Tuning an antibody against a cupin

A lone phenylalanine lay on a strand of the target, a cupin from Actinomycetes, in a site otherwise rich in charged and polar side chains. An antibody Fv was modelled against this site, and a script tried mutations on it, each time starting from the best design so far, the incumbent. Every structure was predicted, and every verdict on binding was calculated from those models, not measured.

Target sequence: MDANSLTTLARTLLEQAHEVSSGRAAHNLHGGRGRRLQQTVIALVRGEKLKEHENPGEATLQVIEGRVELAAGEDFVTLSAGEHAVIPQQRHSLHAQEDSVVLLSLVNNH

Starting antibody: VH: QVQLVQSGAEVKKPGASVKVSCKAFGYNSIHYTIHWVRQAPGQGLEWVGWIYIKYGQANYAQKFQGRVTMTRDTSISTAYMELSRLRSDDTAVYYCARQLLTKDYLDIWGQGTMVTVSS VL: DIQMTQSPSSVSASVGDRVTIACRASESVDDDVNWYQQRPGKAPQLLIYAASSLYSGVPSRFSGSGSGTDFTLTINSLQPEDFATYYCQQSYTASPTFGGGTKLEIK

Backbone model:
Amino acid sequence: MDANSLTTLARTLLEQAHEVSSGRAAHNLHGGRGRRLQQTVIALVRGEKLKEHENPGEATLQVIEGRVELAAGEDFVTLSAGEHAVIPQQRHSLHAQEDSVVLLSLVNNH
Amino acid sequence: QVQLVQSGAEVKKPGASVKVSCKAFGYNSIHYTIHWVRQAPGQGLEWVGWIYIKYGQANYAQKFQGRVTMTRDTSISTAYMELSRLRSDDTAVYYCARQLLTKDYLDIWGQGTMVTVSS
Amino acid sequence: DIQMTQSPSSVSASVGDRVTIACRASESVDDDVNWYQQRPGKAPQLLIYAASSLYSGVPSRFSGSGSGTDFTLTINSLQPEDFATYYCQQSYTASPTFGGGTKLEIK
Repeated sequence: MDANSLTTLARTLLEQAHEVSSGRAAHNLHGGRGRRLQQTVIALVRGEKLKEHENPGEATLQVIEGRVELAAGEDFVTLSAGEHAVIPQQRHSLHAQEDSVVLLSLVNNH
Repeated sequence: QVQLVQSGAEVKKPGASVKVSCKAFGYNSIHYTIHWVRQAPGQGLEWVGWIYIKYGQANYAQKFQGRVTMTRDTSISTAYMELSRLRSDDTAVYYCARQLLTKDYLDIWGQGTMVTVSS
Repeated sequence: DIQMTQSPSSVSASVGDRVTIACRASESVDDDVNWYQQRPGKAPQLLIYAASSLYSGVPSRFSGSGSGTDFTLTINSLQPEDFATYYCQQSYTASPTFGGGTKLEIK
């Protein structure tokens, strides 16, 4: 089994995010066709966002670096490095308050 | 009904500063951004910057870096844009516009504030 | 900085005509393009968001299409009240930008 450095990946993804106009970069850490667990590391430049969407199953968000605001309907929570939240199964969006890197974990429940 | 009401017209001399206000009515959340967009006479829309009301975080167009400051007072639901070292090509109507945190568009616009910079 | 280029800069058309306005982004903005209408002397008003979604209360004769770099706004049966200037805007980045505008004149 191989280990991944989330710290090194976070630094690399933030550099990539700063090099593109979108201010966003992502890396599929684990998942793909035929797997229930999906894990993606996402870097967001300060002020950038991930658009409102729904997850098909259970999802969690961990903050590796920075600070983000998770919004779902009228519920808002701010998360800093080392913090975790369960993402509700409804439309939600993520907003970077600083340069941030998060780990999104999703399990399809079908 | 939600609306944005802006302060009145201003006449300024070159080198002065102007501070325009934008008050929100009919909305009880702080989870929104106010954009400032200007329009010189006979010209198109030009984005100046935005401020996120909850935290006071602001982002400015590169053209205005160092001359614009955006602030807010959440206790009176009011956002401000201050533009310094005015010159004649800053003559424009300045609009404020709301973006709800979860949306990617400007759904409510103020009536505009004419700022005239004359020598 | 993503530039938005509109064409034409103006168009003259008759009531009942179909009018198409183009907007091109200098790089891909996915479907993150909004369209605004500005009547003379008034603030802009939102028409279309996410390239093709009609904002609440906007007449169905307005439609939008496109993705990536090329976008269009279409008015299918031009009405007298559609005399206005139309702007596209990218909302793909935290520093949104507007197109130069298209002035629609009704004969």

Numbering runs sequentially along each chain and follows no antibody scheme. At the start, the heavy chain covered that phenylalanine, target F76, along with target E69, H95 and Q97. The light chain reached target S21, S22 and R24, and the two chains shared the target stretch from R46 to K51.

Trial 1 made heavy-chain H31I/K54R. The histidine had rested on target F76, and the lysine had formed a salt bridge with target E69. The variant was predicted to bind far worse, and it could not be placed reliably on the target. Arginine keeps the positive charge, but without trustworthy contacts there was no telling whether its shape or the missing histidine mattered.

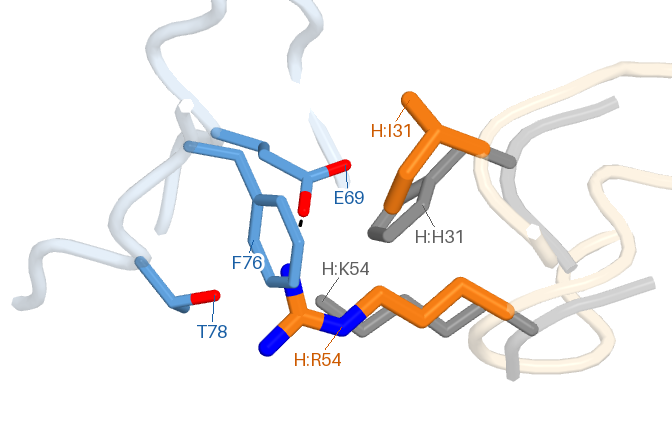
Heavy-chain H31I/K54R near target E69, F76 and T78, with old side chains in gray, new ones in orange and target residues in blue. These views use one predicted model apiece and draw its polar contacts as dashes; the text follows the consensus of the predictions, so the two can differ.

Trial 2 introduced light-chain S91D, where the serine had only grazed target K49. The calculation favored it, and it became the incumbent. The aspartate formed a salt bridge with target K51, while heavy-chain D104 settled against that lysine and heavy-chain T102 against target F76. The added negative charge probably suited a lysine already held by light-chain aspartates in the starting design.

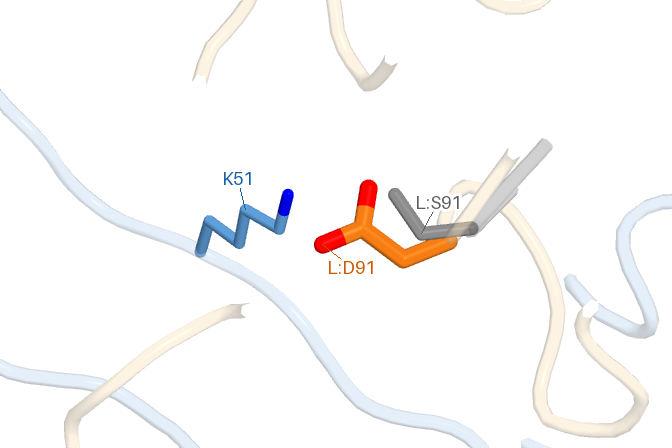
Light-chain S91D beside target K51.

Trial 3 tested heavy-chain N59T, at an asparagine in faint contact with target R46. This design was predicted to bind worse and was dropped. Yet the threonine hydrogen-bonded to R46, and other contacts appeared with target T78, A71 and K49. These gains do not explain the result, a reminder that a new hydrogen bond need not improve a design.

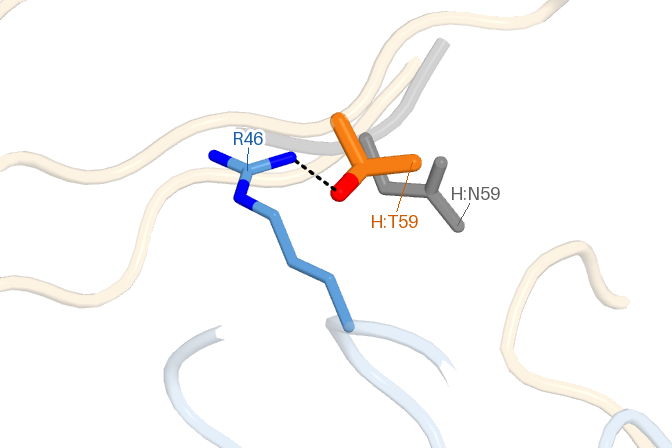
Heavy-chain N59T beside target R46.

Trial 4 combined heavy-chain H31Y/K54R with light-chain A94H. The heavy-chain pair had touched target F76 and E69, respectively, while the alanine had lain against target G47 and E48, its backbone hydrogen-bonded to E48. The calculation strongly disfavored the combination. No dependable complex emerged, so the loss could not be traced, although positions 31 and 54 had also changed together in trial 1.

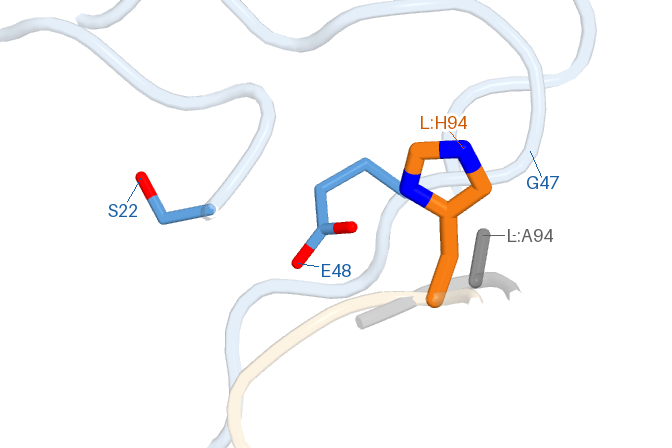
Light-chain A94H with target S22, G47 and E48.

Trial 5 brought heavy-chain Q57D/L101W and light-chain T93K. The glutamine had leaned on target R46 and Q97 and hydrogen-bonded to the target backbone at A96 and Q97. The leucine had nestled among target E69, F76 and H95, and the threonine had brushed target S21, S22 and E48. Predicted binding was far worse, with no reliable arrangement of the partners. Tryptophan may have been too bulky for the leucine's place, but either companion mutation could have contributed.

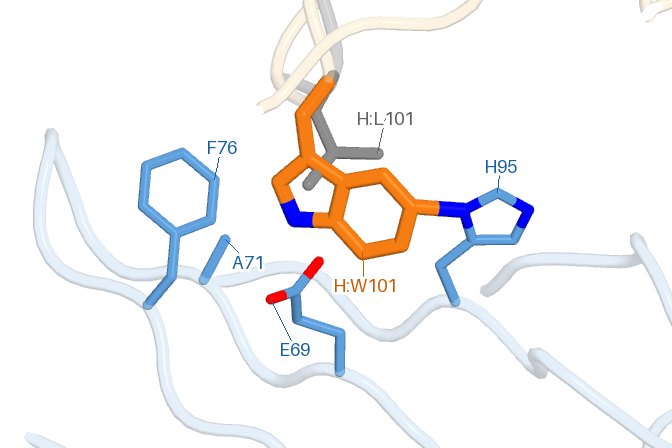
Heavy-chain L101W with target E69, A71, F76 and H95.

Trial 6 made heavy-chain L101M/D104S, replacing that same leucine and an aspartate salt-bridged to target K49 and K51. The pair was disfavored by the calculation, and the incumbent stayed. Methionine touched target E69, A71 and F76 and made a backbone hydrogen bond to K49, but it lost the H95 contact. Serine merely rested against K51. Heavy-chain K103 gained a salt bridge with target E52, apparently too little to offset the lost charge pairing, the altered packing or both.

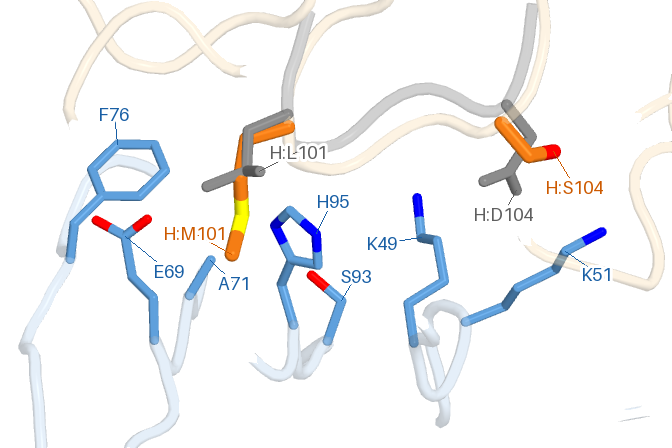
Heavy-chain L101M/D104S with target K49, K51, E69, F76 and H95.

Trial 7 turned to light-chain Y92F/A94K. The tyrosine had lain on target S22 with its backbone hydrogen-bonded to target R24, and the alanine had covered target G47 and E48. The variant was predicted to bind better, so both mutations were carried forward. Both new residues kept the old contacts, and the lysine added a hydrogen bond to the backbone of target R46. Heavy-chain K103 also gained a backbone hydrogen bond to target K49. The reach of the new lysine is a plausible reason for the gain, though neither mutation was tested alone.

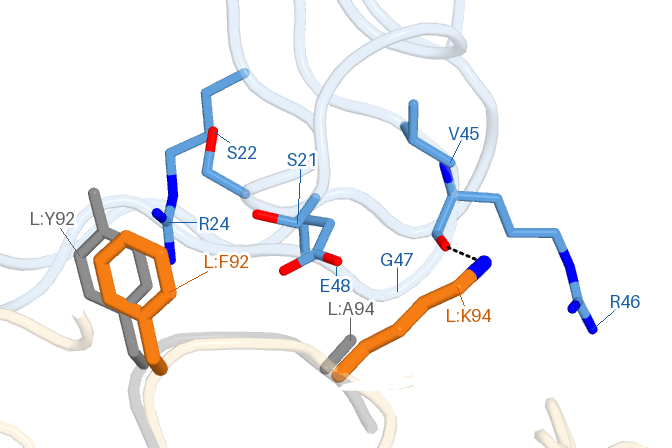
Light-chain Y92F/A94K with target S22, R24, R46, G47 and E48.

Trial 8 paired heavy-chain Y55H with light-chain K94W. The tyrosine had hydrogen-bonded to target T78 and leaned on target Q97, while the lysine had run along target R46, G47 and E48. The calculation disfavored this pair by a wide margin and gave no credible bound structure. A broad, rigid ring may fit poorly where a slender lysine lay, although the histidine could share the blame.

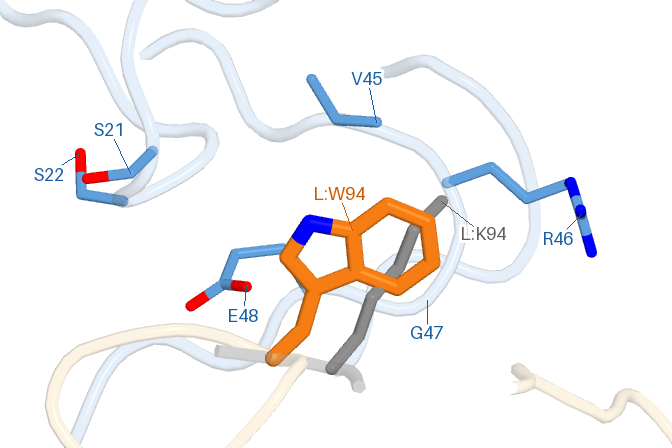
Light-chain K94W near target R46, G47 and E48.

Trial 9 made heavy-chain H31V/Q99Y/K103P. In the incumbent, the histidine had touched target F76 and hydrogen-bonded to target E69. The glutamine had skimmed target K49, to which the lysine's backbone was hydrogen-bonded. This design was predicted to bind far worse. Valine still touched F76 and tyrosine met K49, but proline only grazed target R91. The hydrogen bonds from positions 31 and 103 vanished, heavy-chain L101 and T102 both left F76, and heavy-chain Y55 lost its bond to target T78. Despite some new contacts, a looser fit around F76 may have been costly.

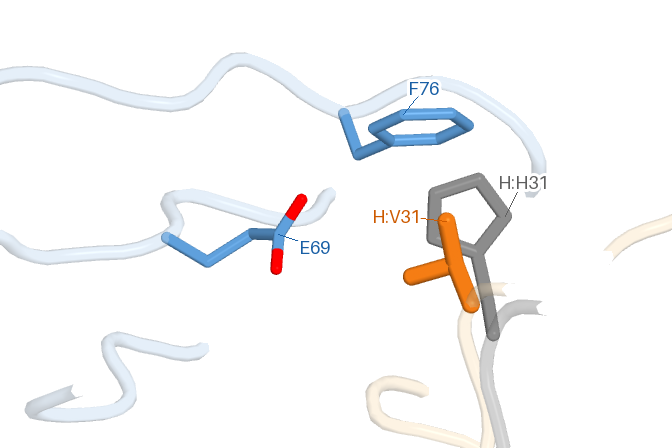
Heavy-chain H31V with target E69 and F76.

Trial 10 joined heavy-chain W50Y/Y55F to light-chain T93K. The tryptophan had covered target G47, the tyrosine had engaged target T78 and Q97, and the threonine had lightly touched target S21, S22 and E48. Computed binding fell sharply, and the antibody's placement became uncertain. Glycine leaves backbone exposed for a broad ring to lie on, so shrinking the tryptophan may have hurt. T93K, also present in trial 5, was another candidate.

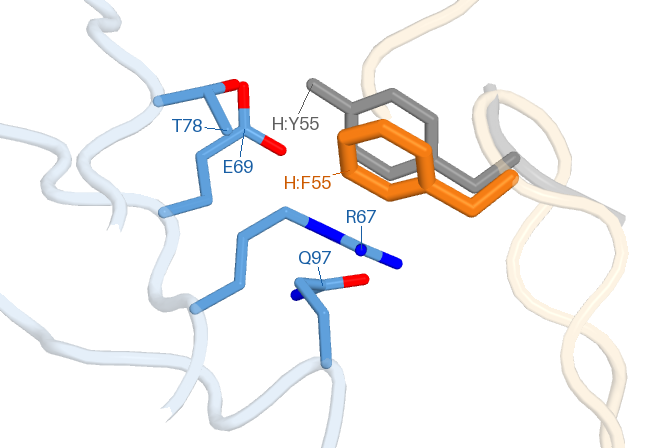
Heavy-chain Y55F with target R67, E69, T78 and Q97.

Trial 11 tested heavy-chain Y55M alone, replacing the tyrosine that bonded to target T78 and rested on target Q97. Predicted binding was about the same, and the incumbent was retained. Methionine made only glancing contact with target R67 and Q97. The tyrosine's contacts therefore seemed dispensable, which shifts suspicion in trials 8 and 10 toward the accompanying mutations.

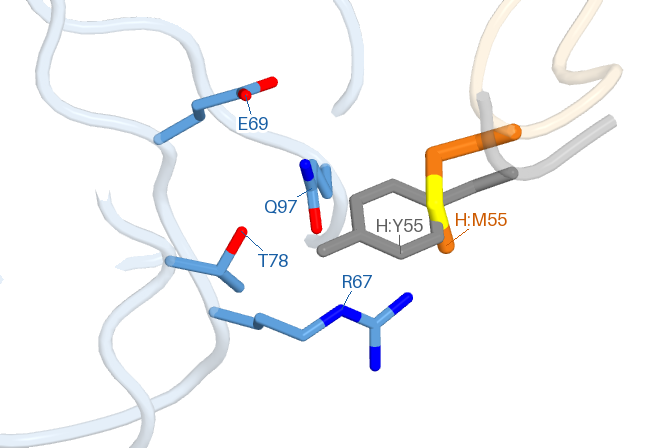
Heavy-chain Y55M with target R67, E69, T78 and Q97.

Trial 12 introduced heavy-chain Q57Y. The glutamine had touched target R46 and Q97 and hydrogen-bonded to the Q97 backbone. The calculation disfavored the swap. Tyrosine kept only the R46 contact, while heavy-chain L101 lost its backbone hydrogen bond to target H95 and heavy-chain T102 slipped off target F76. Glutamine's flexible amide probably met the target backbone in a way that a stiff ring could not.

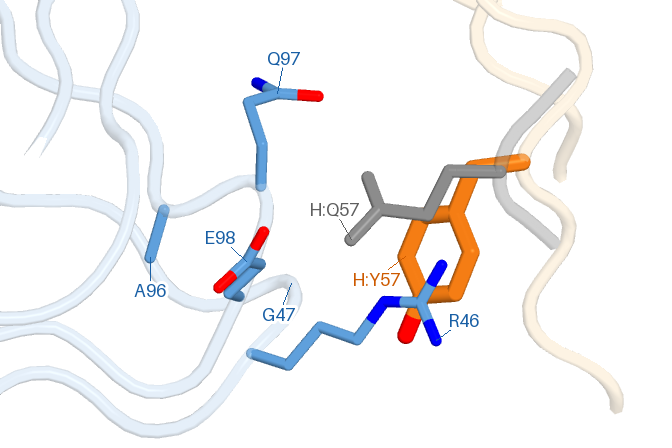
Heavy-chain Q57Y near target R46, A96 and Q97.

Trial 13 combined heavy-chain H31Q with light-chain T93L. The histidine had contacted target E69 and F76, and the threonine had sat at the fringe of target S21, S22 and E48. The variant was predicted to bind far worse, leaving no trustworthy model to inspect. Glutamine can hydrogen-bond but lacks a ring to lay against F76, which may have mattered. The effect of the leucine could not be separated out.

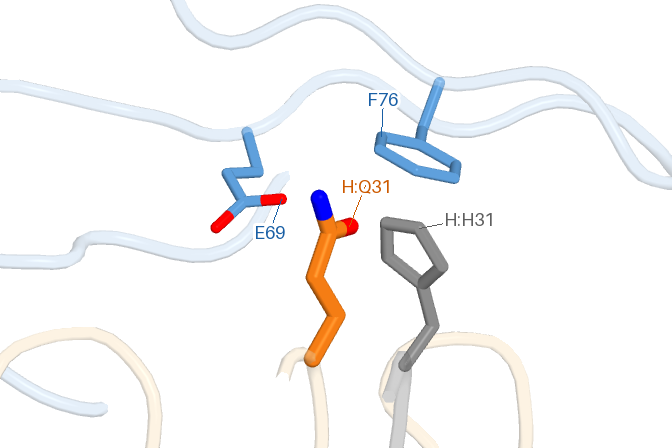
Heavy-chain H31Q with target E69 and F76.

Trial 14 made heavy-chain L101Y and light-chain K94Y. The leucine had fitted among target E69, F76 and H95, its backbone bonded to H95, and the lysine had spanned target R46 to E48. The pair was heavily disfavored by the calculation, and no convincing complex formed. Crowding at either position would be consistent with the earlier aromatic substitutions there.

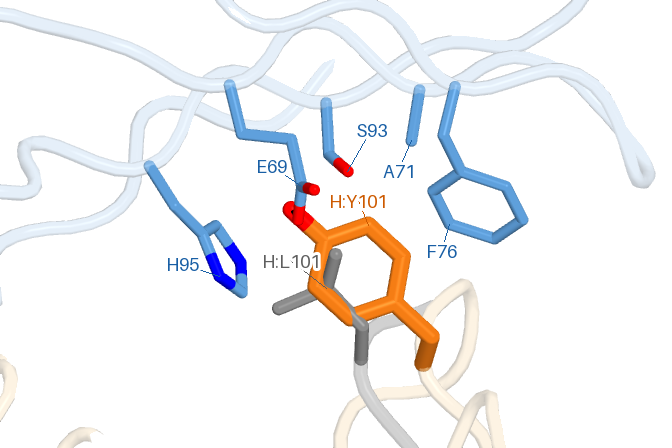
Heavy-chain L101Y with target E69, A71, F76, S93 and H95.

Trial 15 made heavy-chain T33F/Y55N/D104S. The threonine had no steady contact with the target, and the tyrosine had engaged target T78 and Q97. The aspartate had formed a salt bridge with target K49 and leaned on target K51. This design was predicted to bind better and became the incumbent. Phenylalanine settled against target H95, asparagine just reached Q97, and serine hydrogen-bonded to K51. Heavy-chain K103 traded its backbone bond to K49 for a salt bridge with target E52, and heavy-chain T102 left target F76. The new ring on H95 is an attractive explanation, since position 55 had seemed tolerant and D104S had appeared in a disfavored pair, but no variant isolated it.

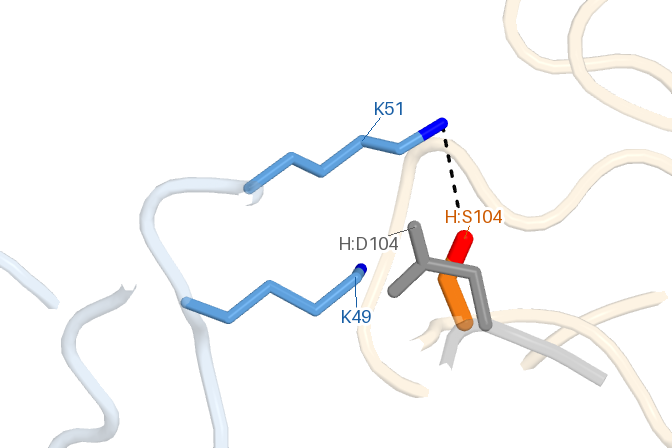
Heavy-chain D104S with target K49 and K51.

That design was the best overall and was predicted to bind far better than the start, with a confidently modelled interface. It carried heavy-chain T33F/Y55N/D104S and light-chain S91D/Y92F/A94K.

Final antibody: VH: QVQLVQSGAEVKKPGASVKVSCKAFGYNSIHYFIHWVRQAPGQGLEWVGWIYIKNGQANYAQKFQGRVTMTRDTSISTAYMELSRLRSDDTAVYYCARQLLTKSYLDIWGQGTMVTVSS VL: DIQMTQSPSSVSASVGDRVTIACRASESVDDDVNWYQQRPGKAPQLLIYAASSLYSGVPSRFSGSGSGTDFTLTINSLQPEDFATYYCQQDFTKSPTFGGGTKLEIK

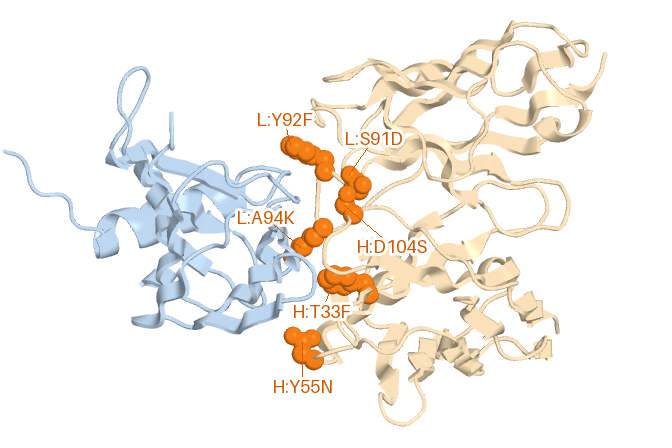
The whole final complex, with the target in pale blue, the antibody in pale orange and side chains that differ from the start as orange spheres.

For this cupin, the predictions favored nonpolar and ring side chains over target F76 and H95, supplied by heavy-chain H31, F33 and L101, with matched charges nearby. Light-chain D32 and D91 met target K51, and S91D was the only mutation favored on its own. Heavy-chain K54 and K103 paired with target E69 and E52, respectively, and heavy-chain Y52 hydrogen-bonded to E69. The favored design also held the target backbone, through the amide of heavy-chain Q57 at Q97, the long light-chain K94 at R46 and the broad heavy-chain W50 over G47. Light-chain F92 covered target S22 without a hydroxyl, and heavy-chain positions 55 and 104 could be small and polar in the final combination.

The predictions argued directly against heavy-chain Q57Y and N59T. They also disfavored every design that replaced heavy-chain H31, W50 or K54 or light-chain T93, or that put an aromatic ring at heavy-chain 101 or light-chain 94. Those mutations always came with others, so the case against any one of them is less certain.